Student: The target is a GFA family protein from Alphaproteobacteria: MTEVTCHCGAVHLTVPQAPTEVTECNCSVCRRLGARWAYYTPSEVSVAQVGSTHPYVWGDRMLAFHRCRRCGCVTHWQSLSVQPRMAINARMIDGLDWTKVRIRQFDGDKTWAYLETPGGEAHIA

The starting nanobody is: QVQLVESGGGLVQAGGSLRLSCAASGSISSIYIEGWYRQAPGKERELVAAIIVDDGETYYADSVKGRFTISRDNAKNTVYLQMNSLKPEDTAVYYCAAYDNTTLTFYWGQGTQVTVSS

Tutor: All structures and binding effects here are computed predictions rather than laboratory measurements.

Student: Numbering each chain sequentially, what happens to binding with the nanobody changes Tyr32→Phe + Asp54→Gln + Tyr59→Phe?

Tutor: It likely stays put. Phe32 loses the hydroxyl and the hydrogen bond to target Gly51's backbone, but adds contact with target Thr53. Gln54 trades a salt bridge with target Arg69 for a hydrogen bond to Thr53's backbone, while Phe59 reaches target Met62. Gains and losses may cancel, and the starting design remains the parent.

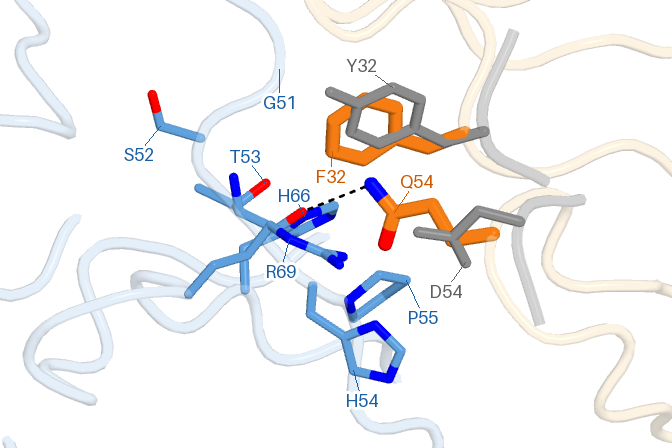
Tyr32→Phe + Asp54→Gln near target Gly51, Thr53 and Arg69, with old side chains gray, new ones orange and target residues blue. Only one of the repeated predictions is pictured each time, with dashes for its possible hydrogen bonds; some don't hold up in repeat predictions, and the text doesn't count them.

Student: Does Tyr59→Phe alone weaken the interaction?

Tutor: No, the predicted interaction is essentially unaffected. This CDR2 ring still rests on target Val57 and adds Met62. Both are hydrophobic, which may be why the hydroxyl is dispensable. The parent stays.

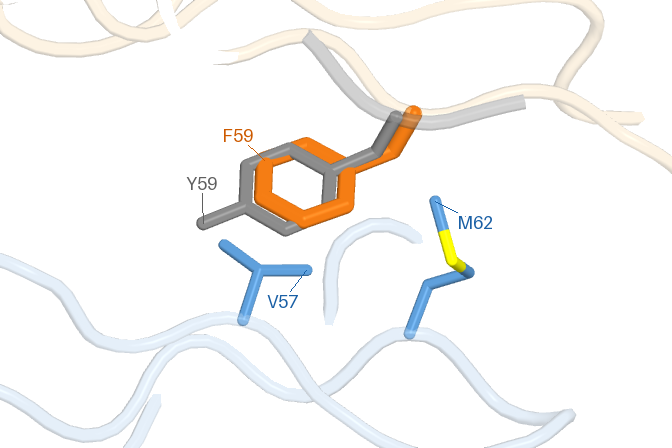
Tyr59→Phe beside target Val57 and Met62.

Student: If the Ile33→Ser variant were made, would it lose grip on the target?

Tutor: Yes, its predicted grip would loosen sharply, with no reliable bound arrangement emerging. Ile33, in CDR1, lies against target Pro55 and Leu80. Small, polar serine probably cannot fill that greasy space, so isoleucine stays.

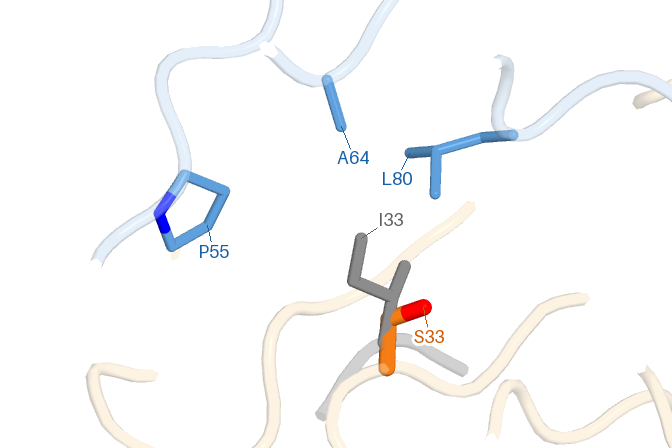
Ile33→Ser beside target Pro55, Ala64 and Leu80.

Student: What's the likely effect of Leu104→Ile?

Tutor: Likely no real change. This CDR3 side chain keeps target Val47 and Met86 but loses Val45, and binder Tyr32 lets go of target Gly51. The hydrophobic patch seems to accept either isomer, and the parent keeps leucine.

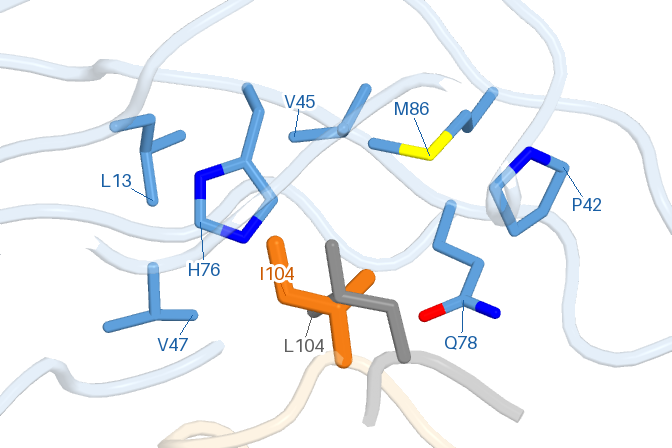
Leu104→Ile among target Val45, Val47 and Met86.

Student: What happens to binding in the Thr102→Trp variant?

Tutor: It likely stays where it is. Threonine at this CDR3 position touches target Val50, and the much larger tryptophan finds no additional partner. Bulk alone apparently buys nothing, so the change is dropped.

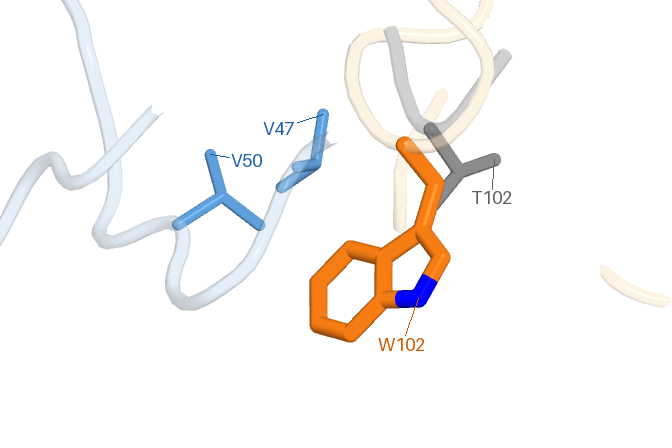
Thr102→Trp near target Val47 and Val50.

Student: Does Ile52→Val weaken the interaction?

Tutor: No, it is predicted to be about as strong. Valine is one carbon shorter but preserves this CDR2 position's contact with target Pro55, so a compact, branched side chain seems sufficient. The parent is unchanged.

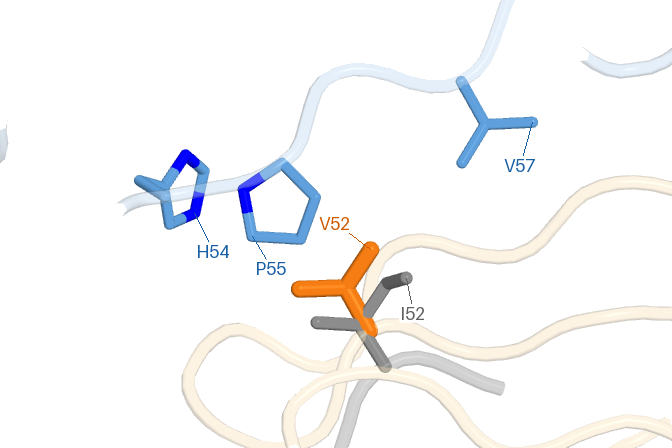
Ile52→Val beside target His54, Pro55 and Val57.

Student: Would an Ile33→Asp + Asp54→Tyr + Asp55→Leu variant lose grip?

Tutor: Yes, the predicted loss is large, and no convincing complex forms. Asp33 brings charge where isoleucine covered target Pro55 and Leu80. Tyr54 cannot form the salt bridge to target Arg69, nor can leucine's side chain hydrogen bond to target His54. Given the serine result, position 33 could suffice to explain this, but the effects aren't separated. All are discarded.

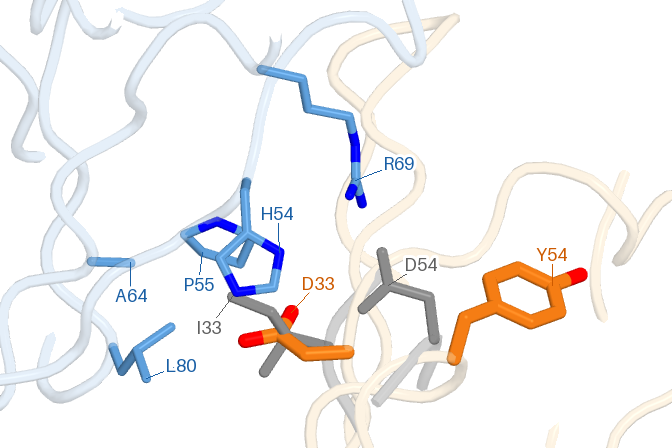
Ile33→Asp + Asp54→Tyr laid onto the parent's pose, near target Pro55, Arg69 and Leu80.

Student: What's the likely effect of Ile52→Tyr?

Tutor: Likely a large loss in binding, with no dependable placement on the target. Isoleucine and valine both fit against target Pro55, so the aromatic ring is probably too bulky there. Isoleucine is retained.

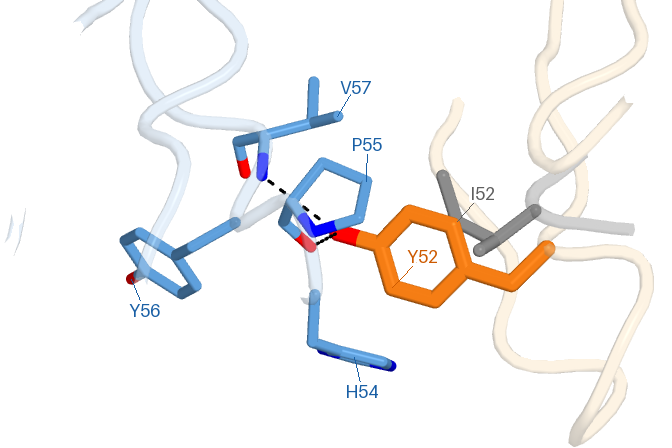
Ile52→Tyr near target His54, Pro55, Tyr56 and Val57.

Student: What happens with Asp54→Asn + Tyr59→Asp + Phe106→Glu?

Tutor: Binding likely drops steeply, and the complex becomes too uncertain to read contacts from. Asn54 lacks the charge that paired with target Arg69. Acids replace the ring on target Val57 and the CDR3 ring on target Gln78, Leu80 and Gln83. Charge beside those hydrophobic residues is a plausible cost, though no single change can be blamed. The parent stands.

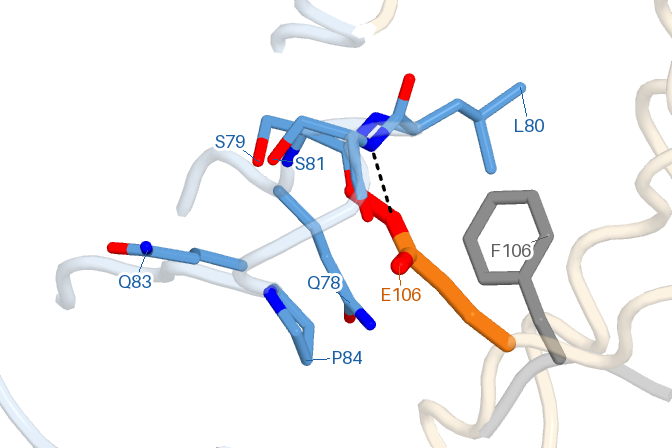
Phe106→Glu near target Gln78, Leu80 and Gln83.

Student: Does Tyr32→Arg + Leu104→Met weaken the interaction?

Tutor: No, the prediction is essentially level. Arg32 gives up target Gly51 and sits near the similarly charged target Arg69. Flexible Met104 keeps target Val45 and Met86, loses Val47, and reaches Leu13 and His76. That packing may offset repulsion, or both changes may matter little. Neither is kept.

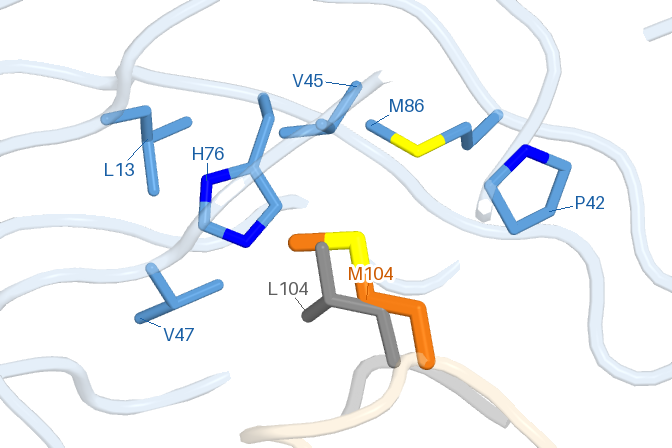
Leu104→Met among target Leu13, Val45, His76 and Met86.

Student: If Leu104→Tyr + Phe106→Tyr were made, would the grip loosen?

Tutor: Yes, it is expected to loosen. Tyr104 retains leucine's partners and adds target Pro42. Tyr106 hydrogen bonds to the backbone of target Ser79 and Leu80 and touches Pro84, but leaves Gln78 and Gln83. Binder Tyr32 also loses its bond to target Gly51. These contacts don't clearly explain the decline, and the pair is dropped.

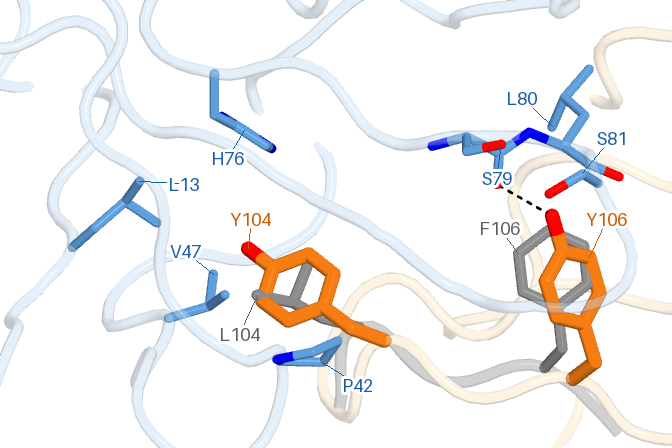
Leu104→Tyr + Phe106→Tyr near target Pro42, Val47, Ser79 and Leu80.

Student: What's the likely effect of Asn101→Glu + Thr105→Gln?

Tutor: Likely a gain in binding. In CDR3, Glu101 keeps asparagine's contact with target Val50 and adds hydrogen bonds to Gly51's backbone and Thr53, plausibly through its longer reach. Gln105 only grazes target Pro42 and Ser43, where threonine had no lasting contact. Binder Tyr32 also shifts from target Gly51 toward Thr53 and His66. Glutamate looks the likelier contributor, but isn't tested alone. This candidate becomes the parent.

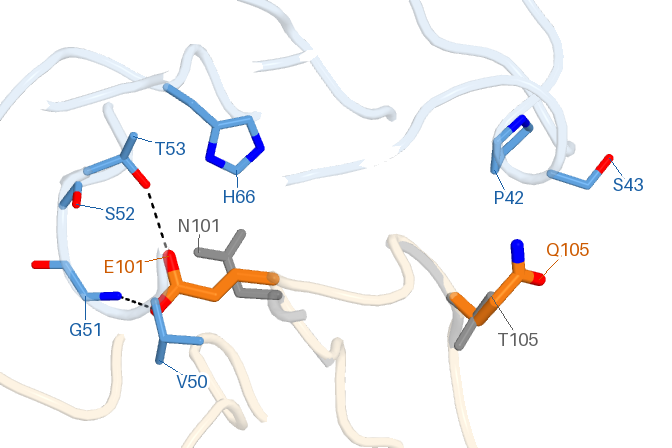
Asn101→Glu + Thr105→Gln near target Pro42, Ser43, Gly51 and Thr53.

Student: What happens to binding when that parent takes Thr102→Leu?

Tutor: It likely goes up. Threonine only brushes target Val47, Gln49 and Val50 in this parent, whereas leucine settles against both valines. Since tryptophan brought nothing in the earlier background, aliphatic shape seems to matter more than size. The gain comes despite framework Tyr37 and Arg45 losing contact with target Val82, and this is the new parent.

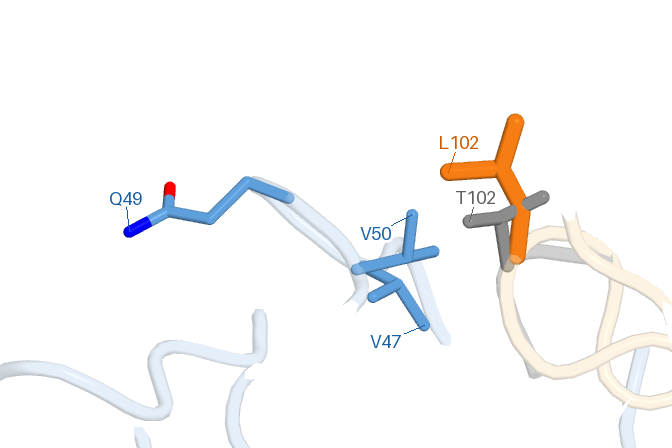
Thr102→Leu beside target Val47, Gln49 and Val50.

Student: Does Tyr32→Ala + Tyr99→Pro + Leu102→Ile weaken the interaction?

Tutor: No, the interaction is predicted to tighten. Ala32 surrenders tyrosine's hydrogen bonds to target Thr53, His54 and His66, and Pro99 scarcely reaches target Gln78, where the CDR3 tyrosine rested. However, Ile102 holds both target valines, adds Gln49, and forms a backbone-to-backbone hydrogen bond with Val47. Binder Leu104 also gains packing and a backbone hydrogen bond with target Gln78. Perhaps removing two rings and adding a rigid proline lets CDR3 sit closer, though the credit can't be divided. All three changes pass into the parent.

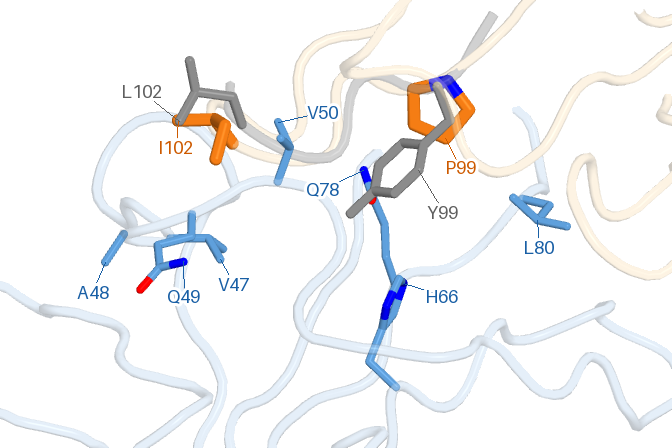
Leu102→Ile + Tyr99→Pro near target Val47, Gln49, Val50 and Gln78.

Student: Would an Ile33→Ala + Tyr59→Trp variant lose grip?

Tutor: Yes, its predicted grip would be far looser. Trp59 touches target Val57 and Met62, just as the parent's tyrosine now does, but Ala33 loses target Pro55 and Leu80. That echoes serine and points to missing bulk at 33, although tryptophan isn't cleared. The parent stays.

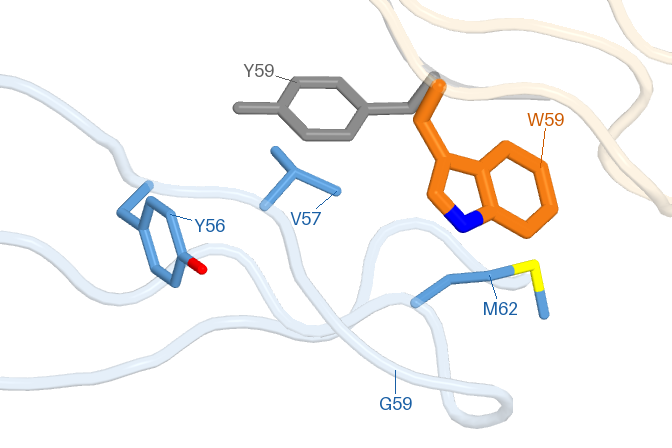
Tyr59→Trp beside target Val57 and Met62.

Student: What's the likely effect of Tyr59→Arg + Leu104→Tyr?

Tutor: Likely a loss in binding. Arg59 keeps target Val57 and Met62 and adds Trp58, bringing charge to a hydrophobic surface. Tyr104 holds target Gln78 and trades Pro42 and Val45 for Val47, Met86 and a hydrogen bond to His76. Both candidates carrying Tyr104 fall behind, which casts suspicion on it, but each includes another change. The pair is dropped.

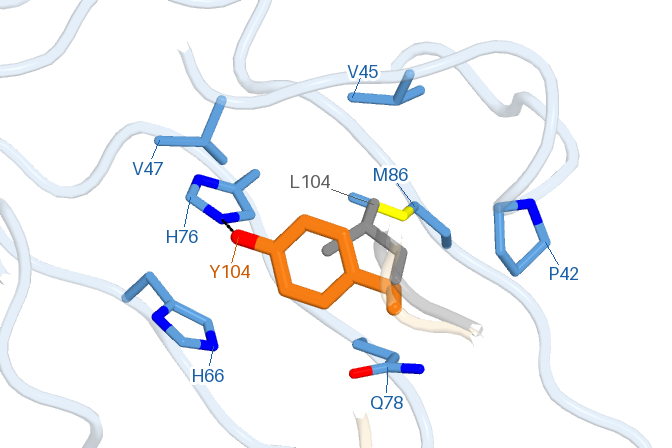
Leu104→Tyr among target Val47, His76, Gln78 and Met86.

Student: Which design comes out best overall?

Tutor: The one carrying Tyr32→Ala + Tyr99→Pro + Asn101→Glu + Thr102→Ile + Thr105→Gln relative to the start. It is predicted to bind far better, with a confidently modelled interface: QVQLVESGGGLVQAGGSLRLSCAASGSISSIAIEGWYRQAPGKERELVAAIIVDDGETYYADSVKGRFTISRDNAKNTVYLQMNSLKPEDTAVYYCAAPDEITLQFYWGQGTQVTVSS

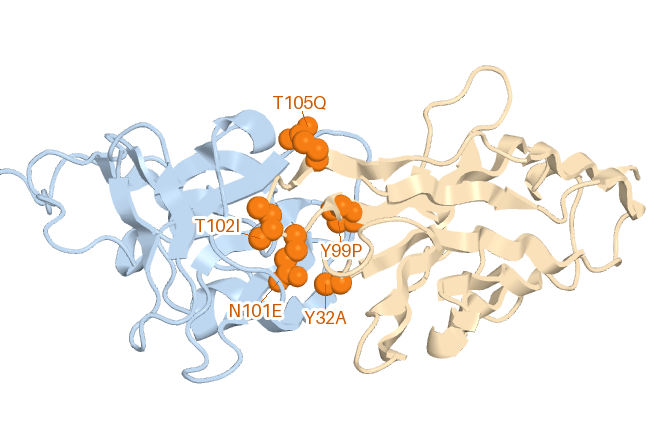
The final complex, with the target pale blue, the binder pale orange and side chains that differ from the start as orange spheres.

Student: So what does this target want from a binder?

Tutor: The predictions favor hydrophobic side chains of the right size: isoleucine at binder position 33 against target Pro55 and Leu80, isoleucine or valine at 52 against Pro55, and tyrosine or phenylalanine at 59 over target Val57 and Met62. In CDR3, they favor leucine or isoleucine at 102 against target Val47 and Val50, leucine or a similar nonaromatic residue at 104, and Phe106 on target Leu80. Framework Tyr37, Arg45 and Leu47 add contacts with target Leu80, Val82 and Met62.

The best design's polar links include binder Asp54 to target Arg69, which appears replaceable, Asp55 to target His54, Glu101 to target Gly51, and backbone bonds from 102 and 104 to target Val47 and Gln78. The binder's tyrosines at 32 and 99 appear dispensable.

The predictions argue most clearly against small or polar residues at 33 and a bulky ring at 52. Tyrosine at 104 and charge at 59 or 106 also look unfavorable, though that evidence comes only from combined changes.